# Mutating a helical minibinder against a DUF4440 protein

The starting design was a 90-residue helical minibinder that had no reliably modelled position on its target, a DUF4440 domain-containing protein from Sphingomonadales.

Target sequence: MDAALAGFTEAMDRCWLEQRFGDLAAYLAEDVVMVAPGGSQRISGLDAAIESYRAFMRRSEIRAFRAFDHIVTERGPAAVIEYGWHMAWADGDGEHEANGREILALARRDAGWRVIWRMQLTA

Starting binder: SFIEDLIRFFRENPDFRDLADELEERPEVYKKRYRELMKEATEEVLDEVEEEGGNSLENFKDKLTKKESEARKKFAEEVVEELEEERRRR

Co-folded model of the target and the binder:
């Protein structure tokens, strides 16, 4: 496994958790697509993807976040990372807690790996 | 939410409208299988990309979108078959 894939999601998660949203450009492709859990809604493009993280963090106070059970499958210049996550947070509607899984598809570019496609799943 | 998105998707397809009602009633029964099918779909795309070489990266996203859609359809068909078999056993 390419060493750059180990810890990839942890580094990307630190960017949005620490509200360093511009730094997400080092992890997301310019043409990234992010797919809602049921597949009916999609966000396309780096700017829209970054704004989705920024908007969530603007309206939310994170109580806890944990990612776990990462599975990396690498095939030359393509890879997939699947992992579980747990998050607790508060917003204008109260306190929330959720478990889920996420699948990232990555392509190797000149400057490193970039997420080209992301889908959130239920736990 | 996940369940709302799935319900909307299945209601837009007449073949799967009854499944939307089942998802509203028993969402936990189907979560694990849905995840398994999505994981299988992404692995199939990775295998295709490897077989086709580096040039297939330009289509990687399109392949993922296509396989995702096929996996959702397969999921709906499997759930319907499971529910019909469950009813026959009772």
């Amino acid at each position: 496994m390419d060493a750059a894939l180990a810890g990839f999601t942890e580094a990307m998660d630190r960017c949005w958790l620490e509200q360093r949203f511009g730094d997400l450009a080092a992890y997301l492709a310019e043409d990234v697509v992010m797919v809602a859990p049921g597949g009916s809604q999609r966000i396309s493009g780096l700017d829209a993807a970054i704004e989705s993280y920024r908007a969530f963090m603007r309206r939310s106070e994170i109580r806890a976040f944990r990612a776990f059970d990462h599975i990396v499958t690498e095939r030359g210049p393509a890879a997939v990372i699947e992992y579980g996550w747990h998050m607790a947070w508060a917003d204008g509607d109260g306190e929330h807690e959720a478990n889920g899984r996420e699948i990232l598809a990555l392509a190797r570019r000149d400057a490193g790996w970039r997420v080209i496609w992301r889908m959130q799943l239920t736990a | 939410s996940f369940i709302e998105d799935l319900i909307r998707f299945f209601r837009e397809n007449p073949d799967f409208r009854d499944l939307a009602d089942e998802l509203e009633e028993r969402p936990e029964v189907y979560k694990k299988r849905y995840r398994e099918l999505m994981k299988e779909a992404t692995e199939e795309v990775l295998d295709e990309v490897e077989e086709e070489g580096g040039n297939s990266l330009e289509n990687f996203k399109d392949k993922l979108t296509k396989k995702e859609s096929e996996a959702r359809k397969k999921f709906a068909e499997e759930v319907v078959e499971e529910l019909e078999e469950e009813r026959r056993r009772r």

All structures and binding effects here were computed, and would need experiments to confirm them. Each candidate was built on the baseline, meaning the best design up to that point, and all mutations were in the binder.

## Binder helices 1, 3 and 4

The first candidate, Y34F+T42K+F60Q, underperformed the starting design in silico. It removed a hydroxyl and added a charge on helix 3, and exchanged an aromatic ring for an amide on helix 4. Neither design docked convincingly, so contacts could not explain the result.

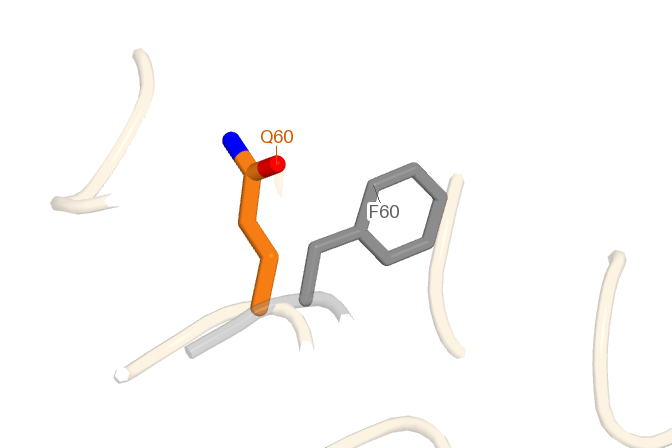
Binder F60Q with the old binder laid onto the new pose, old side chain gray and new orange; target residues, blue in close-ups, are too distant to be drawn. The close-ups each come from a single predicted structure, whose polar contacts are dashed; a bond that most other predictions lack is treated as absent in the text.

With L57V+R72H, predicted binding was weaker. Both mutations shortened helix 4 side chains, and the second gave up a full positive charge. The binder's placement stayed uncertain, leaving the cause open.

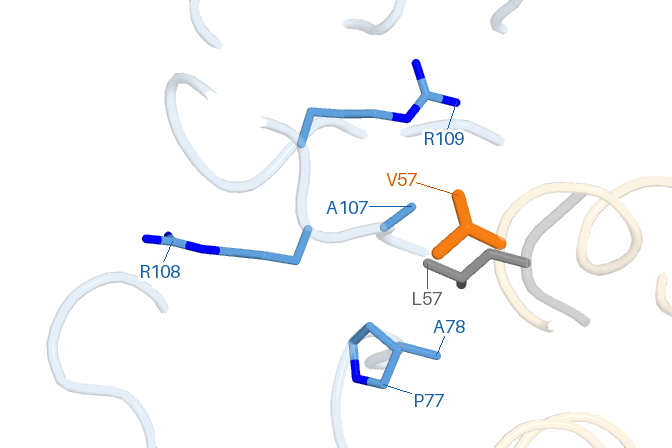
Binder L57V with target P77, A78, A107, R108 and R109.

K31A+R35A+E68Q was computed to be unfavorable. It trimmed two basic side chains from helix 3 and neutralized an acid on helix 4, without producing an interface that could be interpreted.

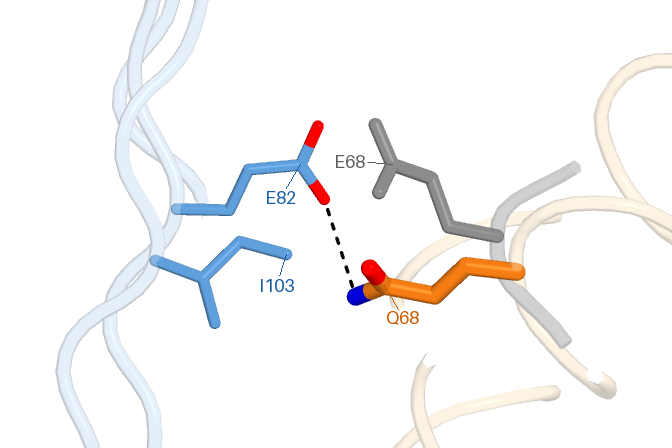
Binder E68Q with target E82 and I103, the old binder laid onto the new pose.

Predicted binding was also reduced by K31R+L46A+K61M. Helix 3 kept its charge but lost a bulky leucine, while helix 4 traded a lysine for nonpolar methionine. Again no dependable docking emerged.

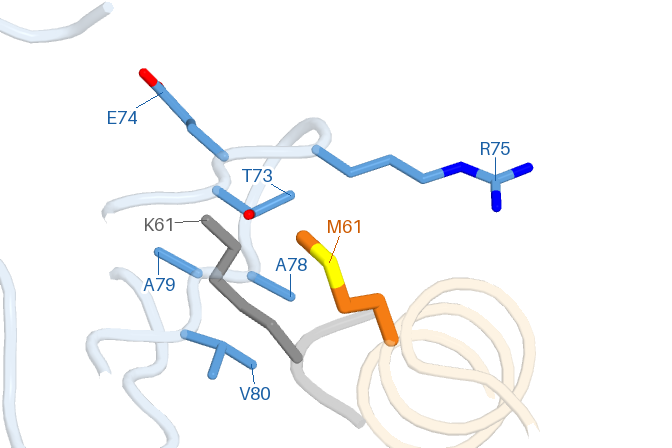
Binder K61M with target T73, R75, A78 and V80, the old binder laid onto the new pose.

F2L+E50I+L64N was predicted to diminish binding. It took a ring off helix 1, added hydrophobic surface to helix 3 and made helix 4 more polar. The model was too uncertain to show which change mattered.

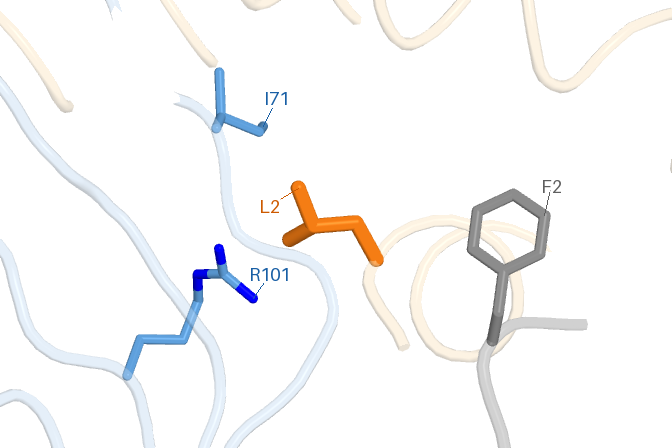
Binder F2L with target I71 and R101, the old binder laid onto the new pose.

The next candidate, K39R+L64R+R72V, underperformed in silico. It placed arginines on helices 3 and 4 and replaced another on helix 4 with valine. The binder still found no clear seat, and the starting design remained the baseline.

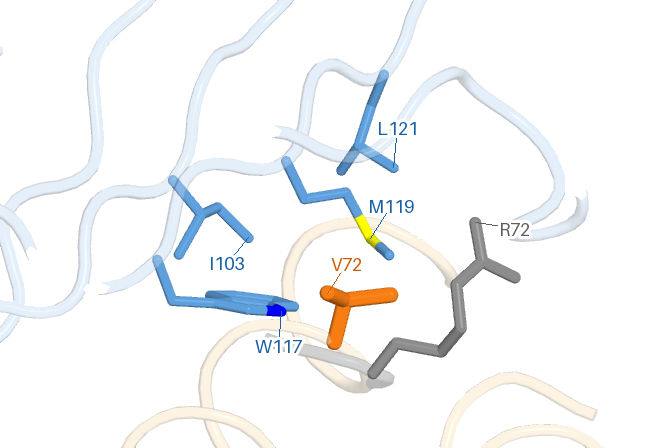
Binder R72V with target I103, W117, M119 and L121, the old binder laid onto the new pose.

For K39Q+D47E+R72H, predicted binding was stronger, and this candidate became the baseline. The binder now adopted a credible position against the target's strands. On helix 3, Q39 lay against target E82 and hydrogen-bonded to it, as an amide readily does with a carboxylate, while E47 made no lasting contact. On helix 4, H72 only grazed target M119. The new hydrogen bond may have helped, but no mutation was tested alone, and R72H had already appeared in an unfavorable pair.

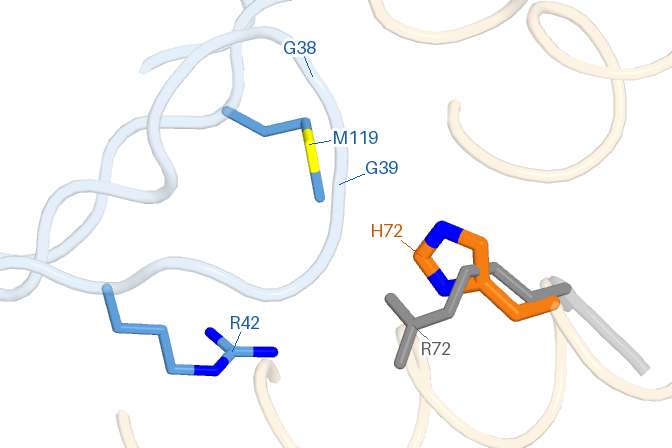
Binder R72H with target G38, G39, R42 and M119.

## The target's strands and their charged rim

T42A+F60M+E68Q was computed to be strongly unfavorable, and the defined docking was lost. In the baseline, T42 on helix 3 had rested against target V80, I103 and W117. On helix 4, F60 had covered target A78, A105 and I116, while E68 had formed a salt bridge with target R42 and touched W117 and M119. Small alanines leave room for a broad ring, which flexible methionine may have replaced poorly, though all three contact sites changed together.

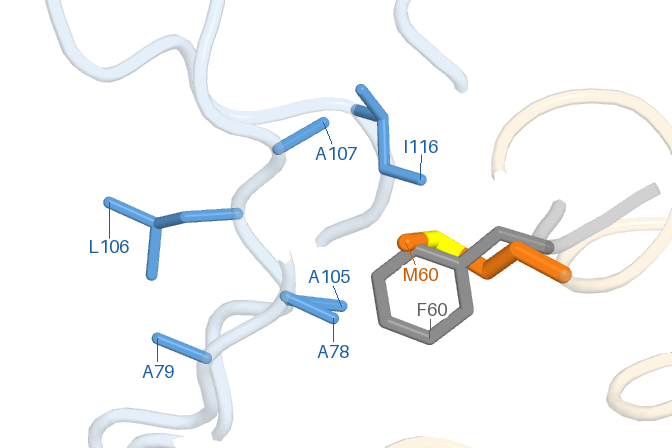
Binder F60M with target A78, A105 and I116, the candidate laid onto the baseline's pose.

F9E+K32E+T65N outperformed the baseline in silico and was carried forward. On helix 4, T65 had only brushed target W117, whereas N65, with its longer reach, hydrogen-bonded to both target R42 and W117. Position 9 on helix 1 and position 32 on helix 3 had no persistent contact before or after. Elsewhere, binder F2 lost its packing against target T122, as did binder R35 against target L121. The asparagine offered the most visible explanation, although the added negative charge could also have contributed.

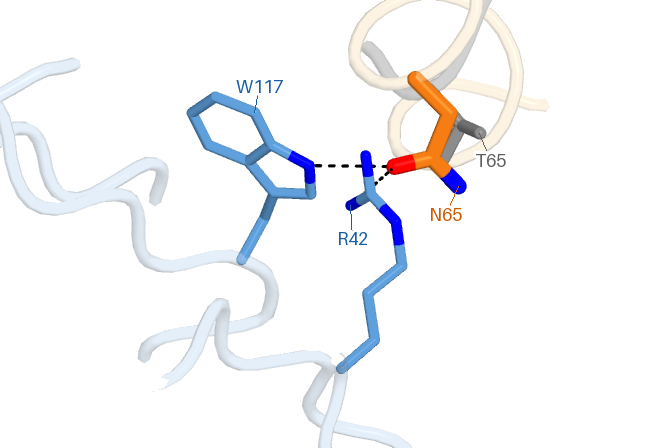
Binder T65N with target R42 and W117.

Predicted binding was much weaker with L57G+F60Y, and the binder could no longer be placed reliably. These helix 4 residues had covered adjoining nonpolar surfaces: L57 lay on target P77, A78 and A107, and F60 on target A78, A105 and I116. Glycine removed one side chain entirely, and tyrosine added a hydroxyl that would be costly to bury without a partner. Either could have spoiled the fit.

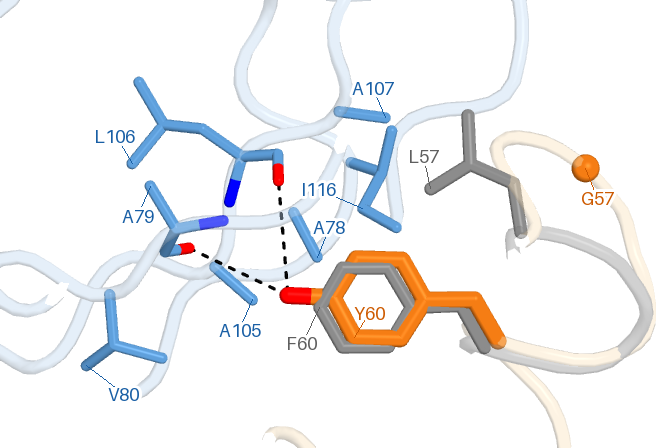
Binder F60Y+L57G with target A78, V80, A105, A107 and I116.

R35K+E50Y+L57M was predicted to diminish binding sharply, leaving no trustworthy pose. On helix 3, R35 had formed a salt bridge with target E82, despite lying against the like-charged target R101, and E50 had paired with target R75. Lysine kept the first charge with a different geometry, while tyrosine abolished the second. Methionine also reshaped the side chain that had met target P77, A78 and A107, so disturbed ion pairing and poorer packing were both plausible causes.

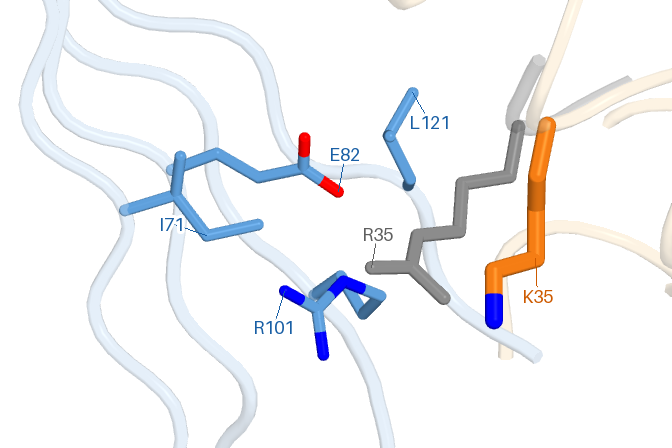
Binder R35K with target I71, E82, R101 and L121, the candidate laid onto the baseline's pose.

L46G+L57Y+K61R underperformed by a wide margin in silico, and its placement was likewise unresolved. L46 on helix 3 had spanned target T73, R75, A78, A79 and V80, a surface that glycine could not cover. On helix 4, K61 had bonded to both the side chain and the backbone of target D31 while leaning on V33. Arginine may have fitted there less well, and tyrosine may have crowded the site beside target P77, but these effects could not be separated.

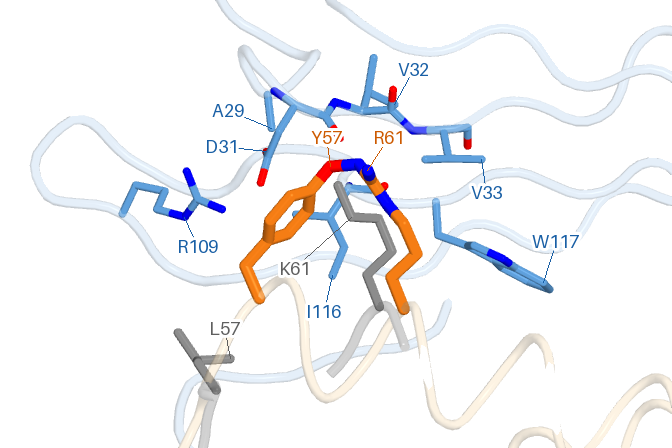
Binder L57Y+K61R with target D31, V33, R109 and I116, the candidate laid onto the baseline's pose.

With L64M+E68Q, both on helix 4, predicted binding was improved, giving a new baseline. M64 kept the leucine's contacts with target A105 and W117 and also reached V80. Q68 stayed against target W117 but gave up M119 and the salt bridge to R42, so that ion pair appeared dispensable here. Among other shifts, binder F2 and M38 gained target L121 and I103 respectively, while binder Q39 stopped packing against target E82. Methionine's reach may have helped the helices settle. E68Q had appeared in two unfavorable candidates, and its own effect remained unknown.

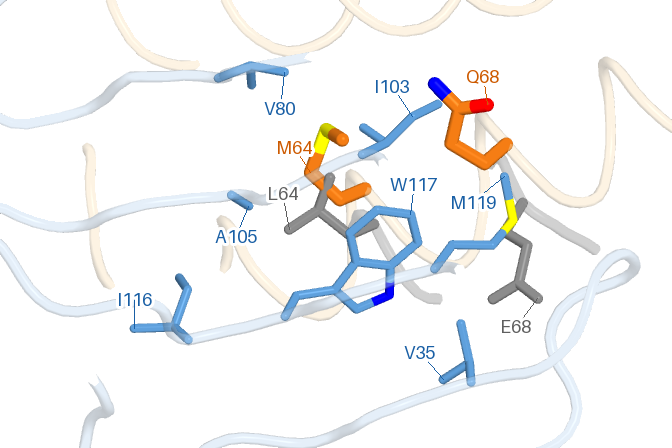
Binder E68Q+L64M with target V80, A105, W117 and M119.

## The target's P77 loop and C-terminal end

P27A+L57V was computed to be unfavorable. Position 27 on helix 3 stayed off the target. On helix 4, the shorter V57 retained target P77 but lost A78 and A107. Binder K31, Y34 and R35 gained packing near the target's C-terminus, while binder F2, M38 and K61 each lost some. Thinner coverage at position 57 may have mattered in this combination, as may the loss of the proline.

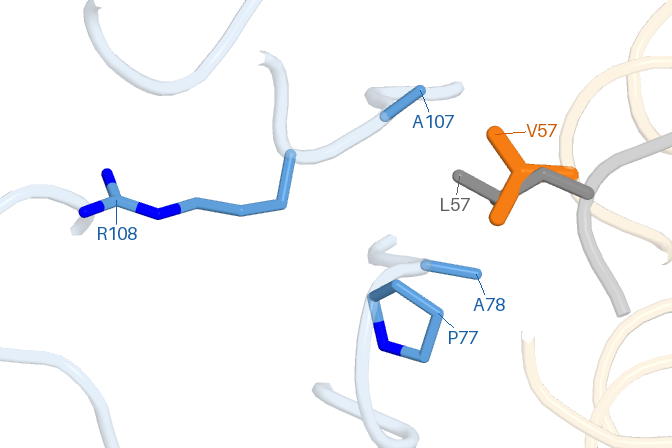
Binder L57V with target P77, A78, A107 and R108.

After F2L+D5R, predicted binding was essentially unchanged, and the baseline was kept. On helix 1, F2 had touched target L121, and D5 had lain against target T122 and hydrogen-bonded to its backbone. Neither replacement held a steady contact, while binder S69 gained a hydrogen bond to the backbone of target G39. The helix 1 contacts seemed either minor or easily offset.

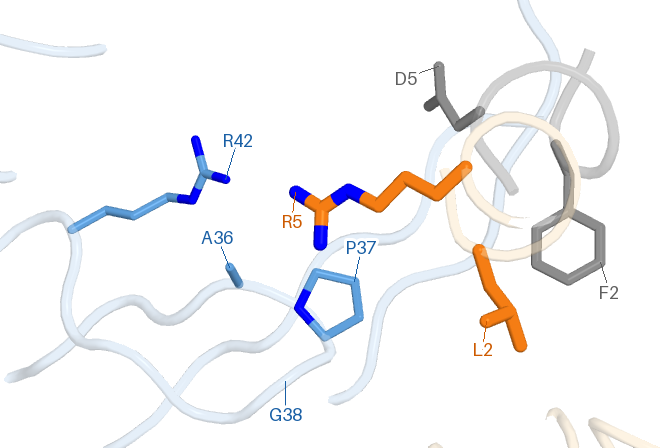
Binder D5R+F2L with target A36, P37, G38 and R42, the old binder laid onto the new pose.

L37G+G54P+L57V was predicted to boost binding and became the baseline. Position 37 on helix 3 had no lasting target contact in either form. On helix 4, P54 just reached target P77, and V57 this time held both target P77 and A107. Binder Y34 gained packing on target P37 and a hydrogen bond to the backbone of G38, and binder R35 regained target L121. Some contacts lapsed, including that of binder M64 with target V80.

Because both earlier candidates containing L57V had been unfavorable, valine alone was an unlikely explanation. Proline may have stiffened the start of helix 4, or glycine may have let helix 3 adjust.

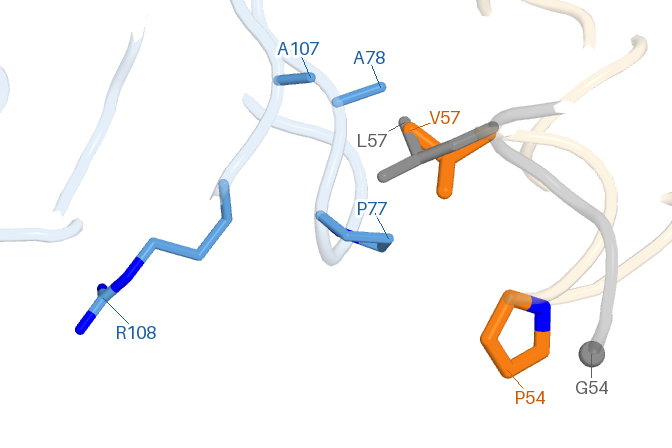
Binder L57V+G54P with target P77, A78, A107 and R108.

## Binder helix 3 across target V80 and R75

Predicted binding was reduced with T42A+S69E. A42 on helix 3 still touched target V80, and E69 on helix 4 formed a salt bridge with target R42 where serine had made no regular contact. Binder Q39 and L46 gained packing, but binder Y34 lost its hold on target P37 and G38, and binder H72 also left G38. Loosening at that loop may have outweighed the new ion pair.

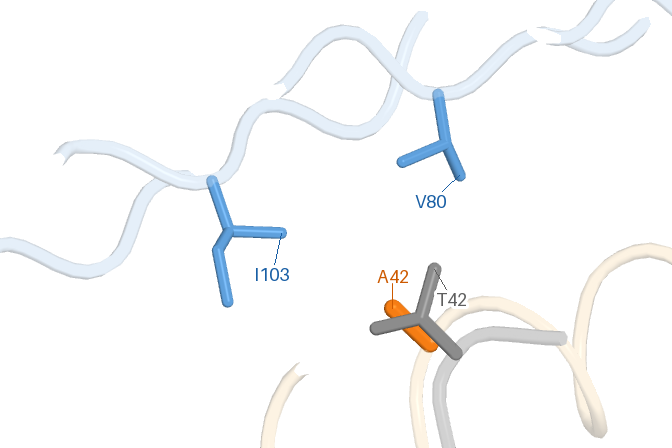
Binder T42A with target V80 and I103.

R17E+E50A+N59T underperformed in silico. Position 17 on helix 2 and position 59 on helix 4 did not engage the target before or after. On helix 3, alanine erased the packing and salt bridge between E50 and target R75. That was the likeliest cause, and it agreed with the unfavorable candidates containing E50I and E50Y. However, position 50 was never changed alone, and here binder F2 and Y34 also lost contacts while K61, M64 and N65 gained others.

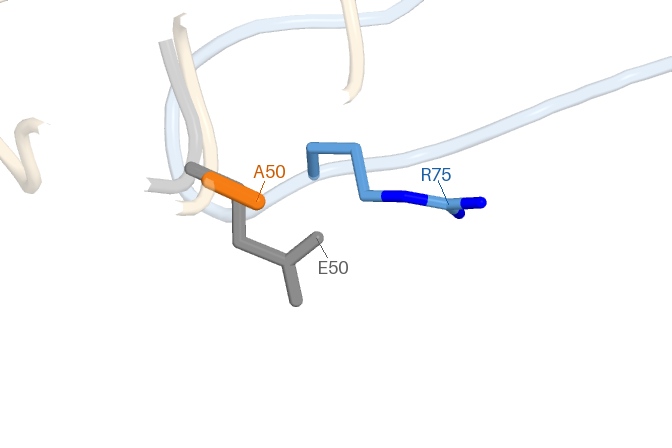
Binder E50A with target R75.

## The whole interface

The best design was the baseline established by L37G+G54P+L57V, which also carried K39Q+D47E+R72H, F9E+K32E+T65N and L64M+E68Q. Its predicted binding was far stronger than that of the starting design, and its interface was modelled with confidence.

Final binder: SFIEDLIREFRENPDFRDLADELEERPEVYKERYREGMQEATEEVLEEVEEEGPNSVENFKDKMNKKQSEAHKKFAEEVVEELEEERRRR

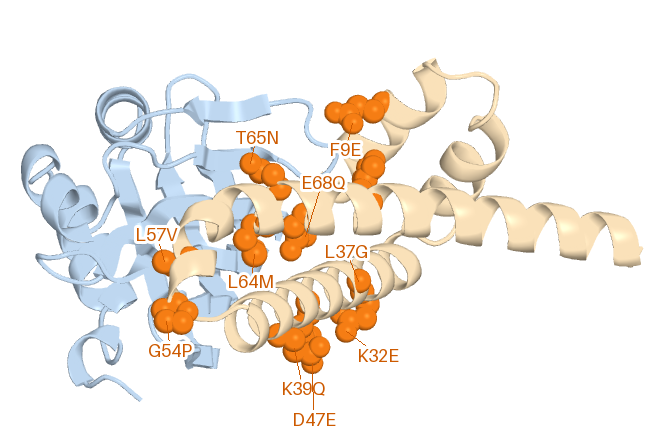
The final complex, with the target pale blue, the binder pale orange and side chains that differ from the start as orange spheres.

The predictions favored a binder that laid nonpolar side chains from helices 3 and 4 across the target's strands. This meant a bulky aliphatic L46 over target T73, R75 and V80, an aromatic F60 over target A78, A105, L106 and I116, and leucine or valine at position 57 beside target P77 and A107. Binder M38, T42 and M64 extended the surface onto target M119, V80 and W117 respectively.

Around this core, they favored complementary charges: binder R35 with target E82, binder E50 with target R75, and binder K61 with target D31. The binder's neutral amides N65 and Q68 suited target W117, and its Y34 offered a ring and a hydroxyl to the target loop at P37 and G38. Helix 1 added contacts, including a hydrogen bond from E9 to target S40, but tolerated replacement at positions 2 and 5.

Since mutations always came in groups, the cautions for single positions remained inferences. The predictions argued against shrinking binder T42 or L46, replacing F60, removing the acid at position 50, or putting glycine, methionine or tyrosine at position 57. They favored preserving the nonpolar core and its flanking charge pairs over adding a salt bridge to target R42.